The target is a DUF2383 domain-containing protein from Cytophagales.

Target sequence: MADTSKLADTLNELALFVNDRIEGYKTAAHETKDPQNQAYYQQLVQQSEQFANEINGFARAAGGDAESSTTLKGKFYRGFMDAKAVVTGRDEKSILDSNIYGEEWAIKAYGEALADASLTGAARQAVERQHQASQQTLRKLQQLKGIEEV

Starting nanobody, numbered sequentially along the chain: QVQLVESGGGLVQPGGSLRLSCAASGFSSSDYYFYSMGWFRQAPGQGLEAVAAIIGNGSRTYYADSVKGRFTISRDNSKNTLYLQMNSLRAEDTAVYYCAATRGYGRLGEEYFDYWGQGTLVTVSS

Predicted starting complex, target first:
């Protein structure tokens, strides 16, 4: 019998990073001065919200609760991200670099979830699709930055 | 387990400079690149104060208002090392300085820096 408690834990952990993806692209959409990038980042927000809904649906089916928290939840980074802290990296290149780093993290989180043997069936297929979509997003962000692996 | 070892503390006169280093080791399934790093300090009789933080690829840095313009956080991912350059030091900068690490953007708050160094003492005195 599959351990649905372990599956729910794995999916809840993954949801934390997908929620980070939502918040990261919301921030990028707010910060960018380029209308085409703003529209793209907003599309990624919507995609990430759909991804989180899928994962949370599977987590509930496995006996878990929906996860709405992010890995950025807490006082330290919120304190540094308040208006009083100096935040470098609000130019267009730094926004892209931050998004690239966030997408690299998402890809890692998807990979770790896929390494869990309890992740099977429709839940696994959804996570595989989201993993592939995140890899495609990373490639596009790198192209926008002018960095491309050849 | 991840281990963090600070160095570079000491006695310095007001207006002086110090550079703190933090050597990170002990990674098993993750590399240093995926850790956000920070410096914290605790003066005698005071609570822990966040000083500076940097995300894994260095594209964003954060500073407490009390140190901005004087302190610079940086990291060298090829050497698994975190730095704090402290310039224009003041008596109120006297504290034990701690290096801290968390995975990714990490979990923030008192529970969200998973690994801590033992600290290095900085004394700013005439």
């Amino acid at each position: 019998m599959a351990d649905t408690s372990k599956l729910a834990d794995t999916l809840n952990e993954l949801a934390l990073f997908v929620n980070d993806r939502i918040e990261g692209y919301k921030t990028a959409a707010h910060e960018t001065k380029d209308p085409q990038n703003q529209a793209y980042y907003q599309q990624l927000v919507q995609q990430s919200e759909q991804f989180a809904n899928e994962i949370n649906g599977f987590a509930r089916a496995a006996g878990g609760d929906a996860e709405s928290s992010t890995t950025l939840k807490g006082k330290f980074y919120r304190g540094f991200m308040d208006a009083k802290a100096v935040v470098t990296g609000r130019d267009e290149k730094s926004i892209l670099d931050s998004n690239i780093y966030g997408e690299e993290w998402a890809i890692k989180a998807y990979g770790e979830a896929l390494a869990d043997a309890s992740l099977t069936g429709a839940a696994r297929q959804a996570v595989e699709r989201q993993h592939q979509a995140s890899q495609q997003t990373l490639r596009k962000l790198q192209q926008l930055k002018g960095i491309e692996e050849v | 387990q991840v281990q963090l070892v600070e160095s570079g503390g000491g006695l310095v006169q007001p207006g002086g400079s110090l550079r703190l280093s933090c050597a990170a080791s002990g990674f098993s399934s993750s590399d240093y690149y995926f850790y956000s790093m920070g410096w914290f300090r605790q003066a005698p009789g005071q609570g822990l104060e966040a000083v500076a933080a940097i995300i894994g690829n260095g594209s964003r840095t954060y500073y407490a208002d009390s140190v901005k313009g004087r302190f610079t956080i940086s990291r060298d991912n090829s050497k698994n090392t975190l730095y704090l350059q402290m310039n224009s030091l003041r008596a109120e900068d006297t504290a034990v300085y701690y290096c801290a690490a968390t995975r990714g953007y990490g979990r923030l708050g008192e529970e969200y820096f998973d690994y801590w160094g033992q600290g290095t003492l900085v004394t700013v005195s005439s």

All structures and binding outcomes here are computed, not measured.

## Trial 1: Thr61

The first mutation puts alanine in place of Thr61, a CDR2 residue that hydrogen-bonds to target Thr88 through both backbone and side chain. When it is introduced, predicted binding holds about steady, and the starting design remains the baseline. The side-chain bond goes but the backbone bonds survive, suggesting that main-chain pairing matters more here than the hydroxyl.

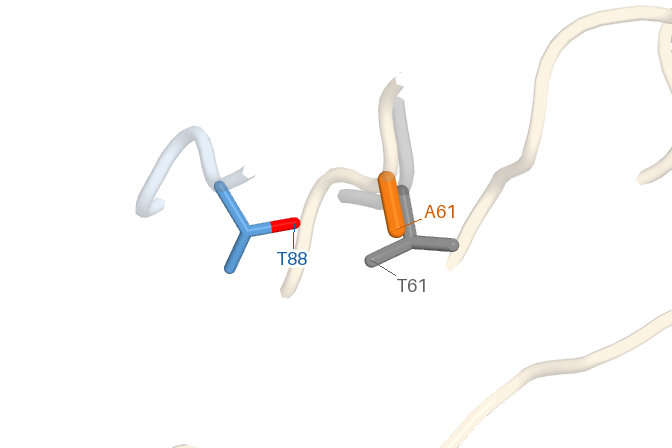
Alanine in place of Thr61 beside target Thr88, with the old side chain gray, the new one orange and the target blue. Each close-up shows one of several predicted models, with close polar atoms joined by dashes; the discussion ignores those that don't recur across predictions.

## Trial 2: Tyr105

Next comes proline in place of Tyr105 in CDR3, where the tyrosine hydrogen-bonds to target Ser98 and rests against target Tyr101. After this mutation, the binder shows a gain in predicted affinity and becomes the baseline.

The pose shifts, and the proline settles against target Asp20 and Trp105. Binder Gly104 gains a backbone hydrogen bond to that tryptophan, while binder Arg107 meets target Gly24 and Gly102. Proline restricts the backbone, so it may hold the loop in a shape that suits these helices.

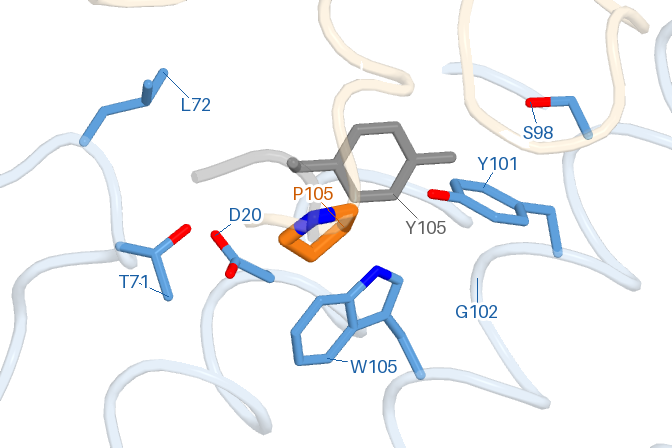
Proline in place of Tyr105, with target Asp20, Ser98, Tyr101 and Trp105.

## Trial 3: Ser36 and Pro105

Consider proline in place of Ser36, a CDR1 residue with no stable target contact, together with tyrosine in place of Pro105, which lies against target Asp20 and Trp105. The pair worsens predicted binding and is dropped. The restored tyrosine keeps both partners and adds target Gly102, while Pro36 only grazes target Tyr101. These contacts don't explain the loss, though either mutation could alter a loop's shape.

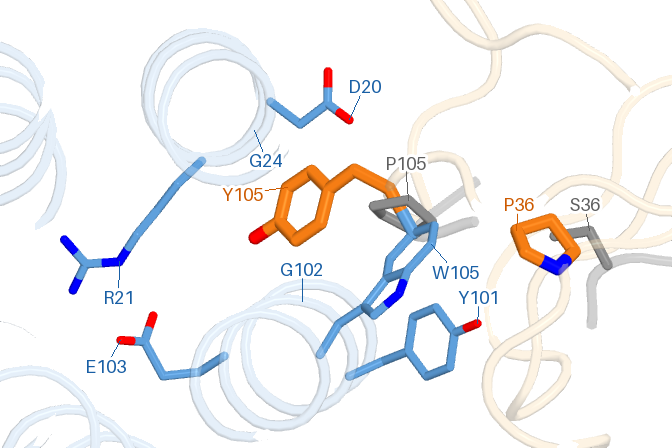
Proline in place of Ser36 and tyrosine in place of Pro105, with target Asp20, Tyr101 and Trp105.

## Trial 4: Asn57 and Arg60

CDR2 receives tyrosine in place of Asn57 and serine in place of Arg60. The asparagine hydrogen-bonds to the backbone of target Asp97 and touches target Tyr101; the arginine forms a salt bridge with target Glu31. What this variant does to modelled binding is reduce it sharply. No reliable pose emerges. Removing two polar anchors is a plausible cause, but their shares can't be separated.

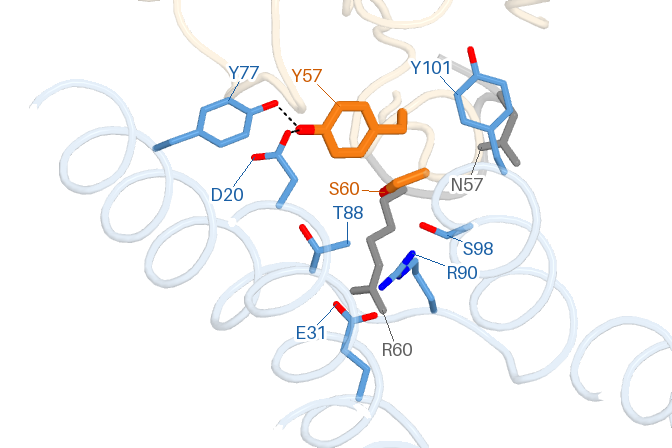
Tyrosine in place of Asn57 and serine in place of Arg60, with target Glu31, Arg90 and Tyr101.

## Trial 5: Phe34 and Tyr62

The binder takes serine in place of Phe34 and methionine in place of Tyr62. The first ring leans on target Trp105 and Lys108, the second on target Phe80 and Val87. As far as predicted binding goes, the pair is highly detrimental. The binder can't be placed with confidence, perhaps because two separate patches lose their aromatic packing at once.

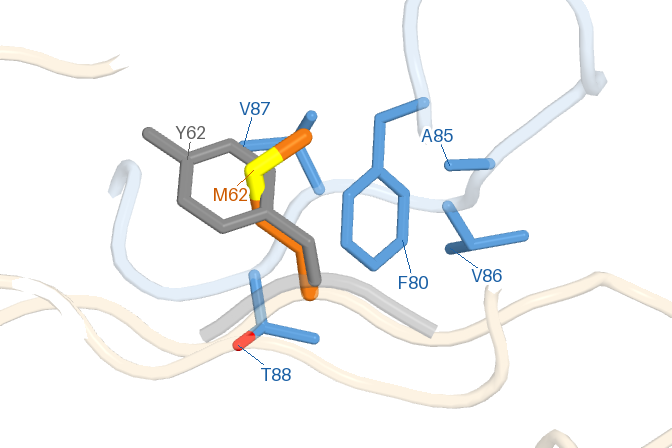
Methionine in place of Tyr62, overlaid on the baseline pose, with target Phe80 and Val87.

## Trial 6: Ile55

This trial puts phenylalanine in place of Ile55, a CDR2 residue that sits against target Tyr101. The mutation compromises predicted affinity. The ring still meets Tyr101, but binder Ser59 loses its hydrogen bond to the backbone of target Ser98, and binder Arg107 leaves target Gly102. The extra bulk probably unsettles an already snug fit.

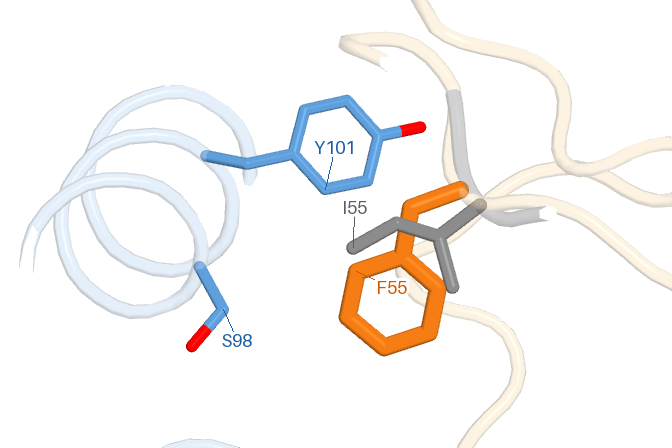
Phenylalanine in place of Ile55, with target Ser98 and Tyr101.

## Trial 7: Tyr33 and Asn57

Here the binder has proline in place of Tyr33 and arginine in place of Asn57. Both original residues touch target Tyr101; the tyrosine also hydrogen-bonds to target Glu104, and the asparagine to the backbone of target Asp97. When both mutations enter the baseline, computed binding declines steeply, leaving no dependable pose. Proline lacks tyrosine's aromatic ring and hydroxyl, and arginine is much longer than asparagine, so either could be responsible.

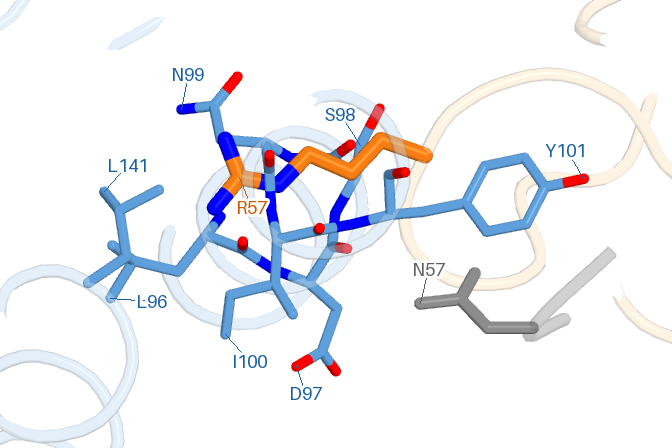
Arginine in place of Asn57, overlaid on the baseline pose, with target Asp97 and Tyr101.

## Trial 8: Gly104 and Glu111

CDR3 takes valine in place of both Gly104 and Glu111. The glycine's backbone hydrogen-bonds to target Trp105, while the glutamate just brushes target Leu72. After these mutations, the binder shows a loss in predicted affinity. Both valines make only glancing contacts, and the bond to Trp105 is gone. A branched residue may not suit the loop at 104, although the second mutation could contribute.

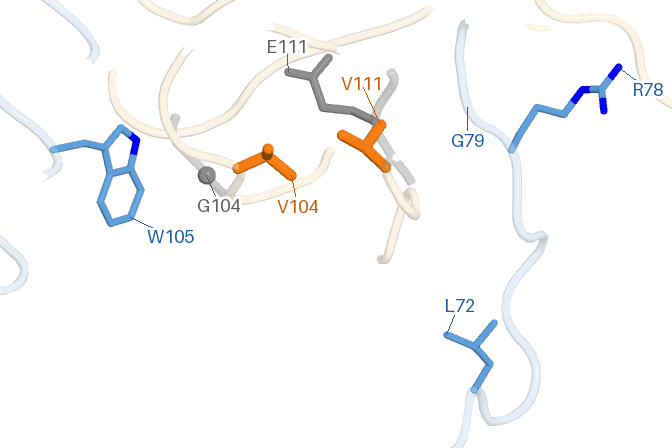
Valine in place of both Gly104 and Glu111, with target Leu72 and Trp105.

## Trial 9: Gly104

Now consider leucine in place of Gly104 alone, again changing the binder residue that bonds to target Trp105. It worsens modelled binding. Leucine merely skims the tryptophan, and the hydrogen bond disappears as it did with valine. The loop seems to need glycine's small size or backbone freedom to make that bond.

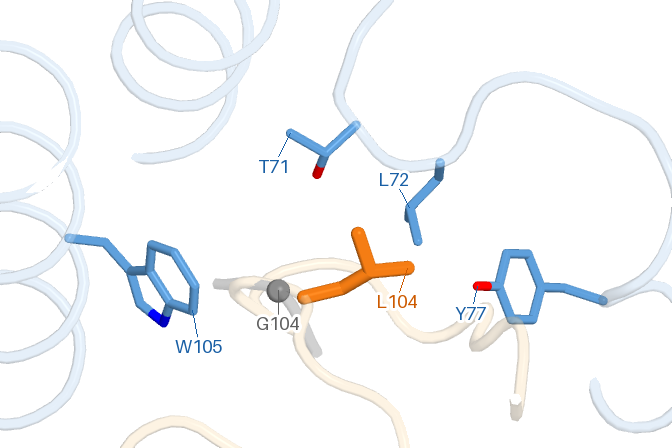
Leucine in place of Gly104, with target Leu72, Tyr77 and Trp105.

## Trial 10: Gly109

Farther along CDR3 comes aspartate in place of Gly109, which makes only faint contact with target Phe80. The effect on predicted binding is a large reduction. There is no trustworthy pose to inspect, but a carboxylate may be costly beside a hydrophobic ring, or the loop may depend on glycine's flexibility.

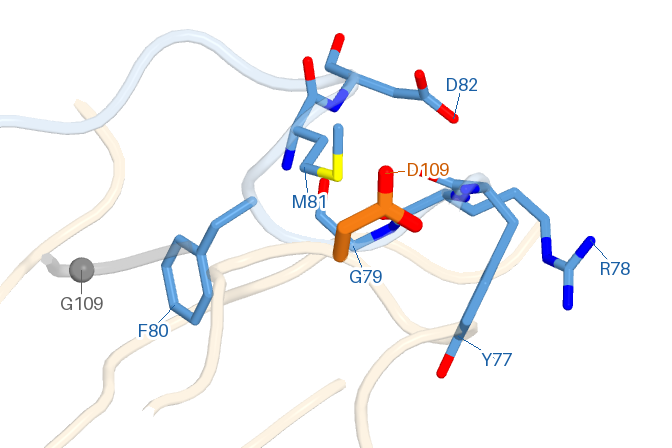
Aspartate in place of Gly109, overlaid on the baseline pose, with target Phe80, Met81 and Asp82.

## Trial 11: Arg60

The binder gets tyrosine in place of Arg60, which pairs with target Glu31 but also lies near the like-charged target Arg90. For predicted binding, the mutation is strongly detrimental. The pose shifts, with the tyrosine against target Met81 and Ala85, and framework contacts with target Phe80 and Val86 are lost. The salt bridge apparently helps position the binder, outweighing any repulsion.

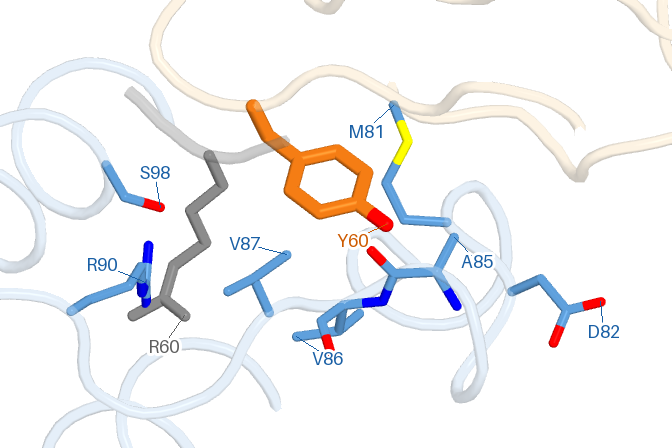
Tyrosine in place of Arg60, with target Met81, Ala85 and Arg90.

## Trial 12: Ser28 and Tyr112

This trial combines threonine in place of Ser28, which has no lasting target contact from CDR1, with histidine in place of Tyr112, which rests on target Lys75 and Tyr77 from CDR3. The pair boosts predicted affinity and joins Pro105 in the baseline.

Histidine keeps the same partners, threonine still makes no stable contact, and binder Phe34 gains a backbone hydrogen bond to target Trp105. A subtle loop adjustment may be at work, but neither mutation can be credited alone.

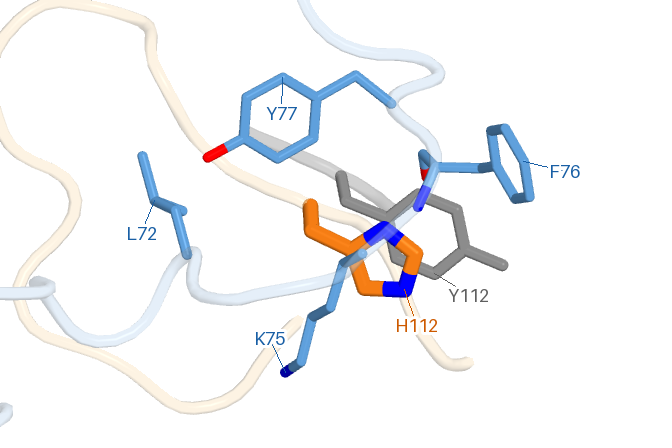
Histidine in place of Tyr112, with target Lys75 and Tyr77.

## Trial 13: Ile55 and Glu110

Phenylalanine in place of Ile55, the binder residue against target Tyr101, now accompanies alanine in place of Glu110. This CDR3 glutamate touches target Met81 and makes a backbone hydrogen bond to target Tyr77. When both enter the baseline, predicted binding falls sharply. Ala110 holds no steady contact, and binder Ser30, Ser59 and Gly104 lose hydrogen bonds to the target. Weakening two loops together may explain the size of the loss.

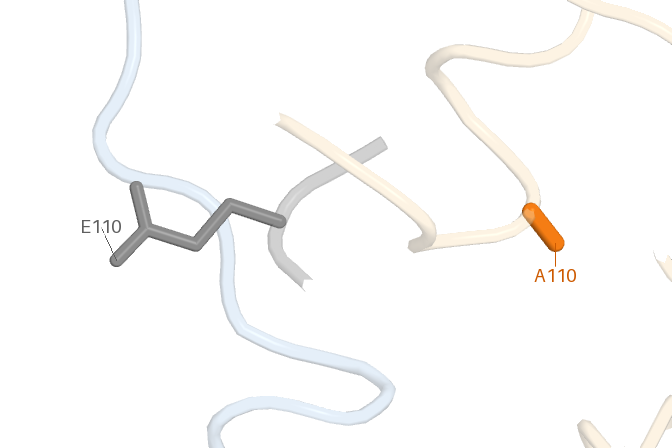
Alanine in place of Glu110, with the baseline binder overlaid on the new pose.

## Trial 14: Arg107

Next is tyrosine in place of Arg107, a CDR3 residue that hydrogen-bonds to the backbone of target Asp20 and lies across target Gly24 and Gly102. After this mutation, the binder shows lower computed affinity than the baseline. The pose moves, and the ring meets target Tyr77 instead. Arginine's slender, flexible chain probably fits the space over those glycines better than a rigid ring.

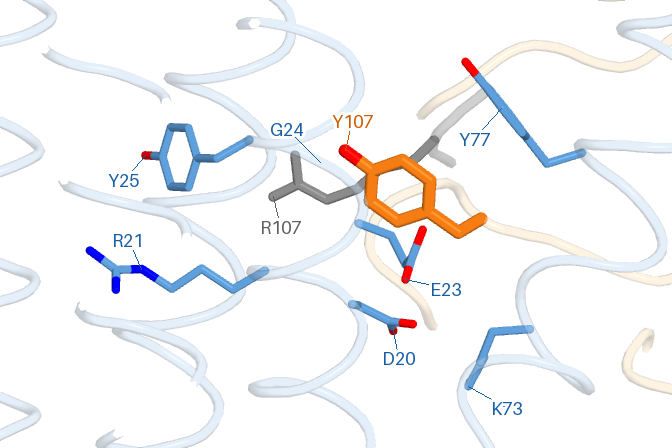
Tyrosine in place of Arg107, with target Asp20, Gly24 and Tyr77.

## Trial 15: Ile55

Consider phenylalanine in place of Ile55 by itself in the current baseline, where the isoleucine still contacts target Tyr101. It worsens predicted binding. The ring keeps that contact, but binder Ser59 again loses its bond to target Ser98, and binder Arg107 its contact with target Gly102, consistent with crowding. The loss is milder than in trial 13, implying that alanine at 110 added a cost there.

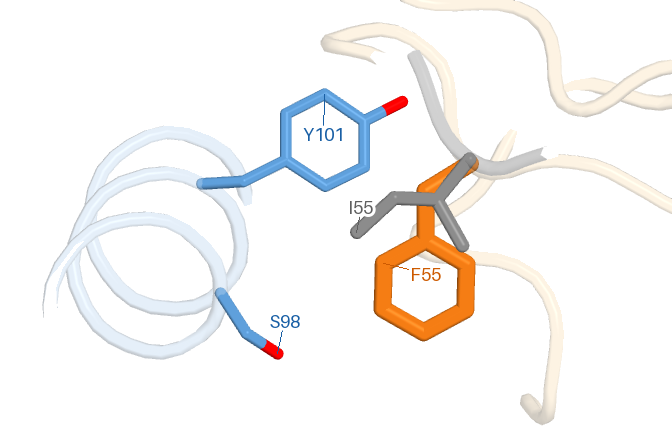
Phenylalanine in place of Ile55, beside target Ser98 and Tyr101.

## Trial 16: Ser59

CDR2 takes arginine in place of Ser59, which tucks against target Asp97 and hydrogen-bonds to the backbone of target Ser98. What this does to modelled binding is reduce it greatly, and no convincing pose remains. Although the nearby aspartate offers an opposite charge, a site this close to the target's backbone probably lacks room for arginine.

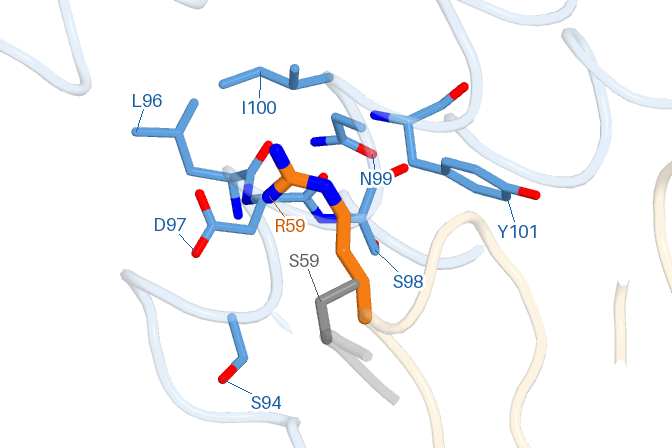
Arginine in place of Ser59, overlaid on the baseline pose, with target Asp97 and Ser98.

## Trial 17: Asp114

This mutation puts tyrosine in place of Asp114, a CDR3 residue that scarcely reaches target Lys75. As far as predicted binding goes, it is very detrimental. The tyrosine finds no stable partner, and binder His112 loses its packing against target Tyr77. Those changes hardly explain so large a loss; the aspartate may support the loop's own structure.

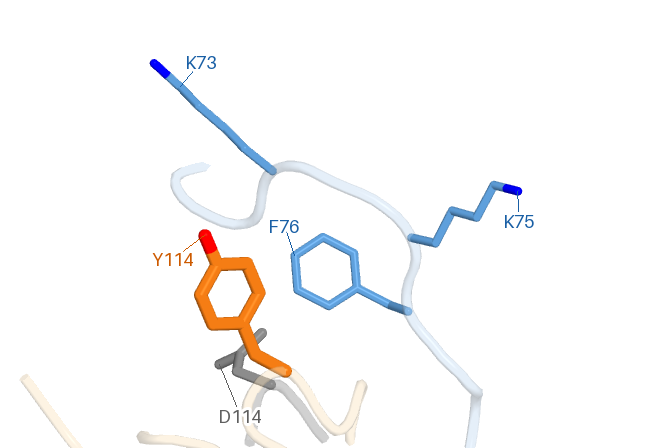
Tyrosine in place of Asp114, with target Lys73, Lys75 and Phe76.

## Trial 18: Gly106 and Arg107

CDR3 receives leucine in place of Gly106 and tyrosine in place of Arg107. The glycine has no consistent target contact, while the arginine engages target Asp20, Gly24 and Gly102. The pair severely compromises predicted affinity, and the pose becomes uncertain. Tyrosine alone cost less, so leucine probably adds to the damage, perhaps by straining the loop.

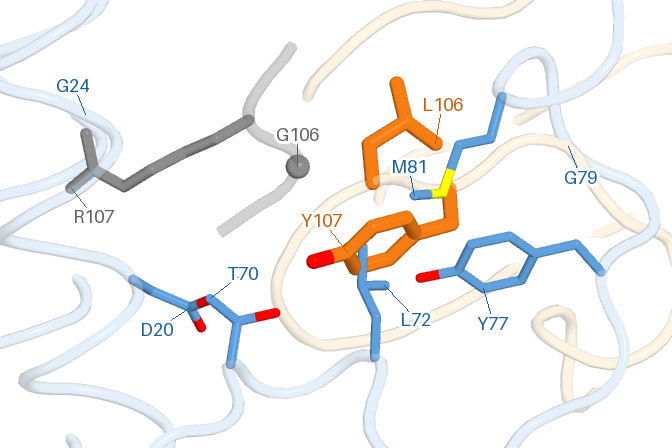
Leucine in place of Gly106 and tyrosine in place of Arg107, overlaid on the baseline pose, with target Asp20, Gly24 and Tyr77.

## The final design

The best design comes from trial 12, with threonine in place of Ser28, proline in place of Tyr105 and histidine in place of Tyr112. It is predicted to bind far better than the start, with moderate confidence in the modelled interface.

Final sequence: QVQLVESGGGLVQPGGSLRLSCAASGFTSSDYYFYSMGWFRQAPGQGLEAVAAIIGNGSRTYYADSVKGRFTISRDNSKNTLYLQMNSLRAEDTAVYYCAATRGPGRLGEEHFDYWGQGTLVTVSS

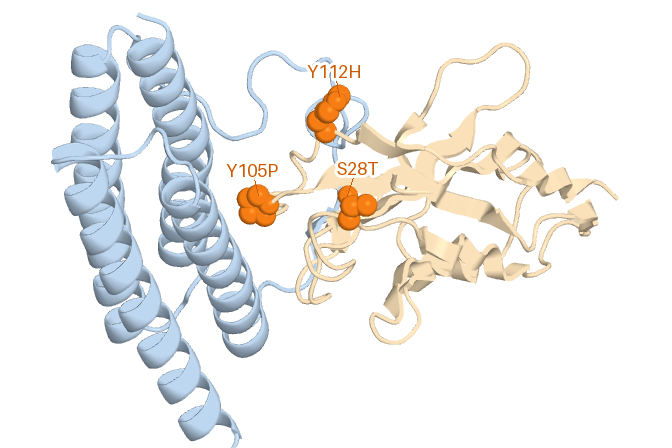
The final complex, with the target pale blue, the binder pale orange and the side chains that differ from the start as orange spheres.

The predictions favor a binder that covers the target helix bearing Tyr101, Glu104 and Trp105, using aromatic side chains at binder positions 33 and 34 and isoleucine rather than phenylalanine at 55. Binder Tyr62 covers a second patch at target Phe80 and Val87, while the backbone at 61 and 63 pairs with the target's strand, with little apparent need for the hydroxyl at 61. For polar contacts, they favor a short serine at binder position 59, asparagine at 57 and arginine at 60, reaching target Glu31. The case for positions 33, 34, 57 and 62 rests only on contacts and paired mutations.

In CDR3, the predictions favor proline at 105 against target Asp20 and Trp105, arginine at 107 over the target's helical glycines, and glutamate at 110 beside target Met81. Histidine at 112 is favored in combination with threonine at 28. They argue against adding bulk at binder positions 55 and 59, giving up the salt bridge at 60, or putting larger residues in place of binder Gly104, Gly109, Asp114 and probably Gly106, which seem to shape the loop even where they hardly touch the target.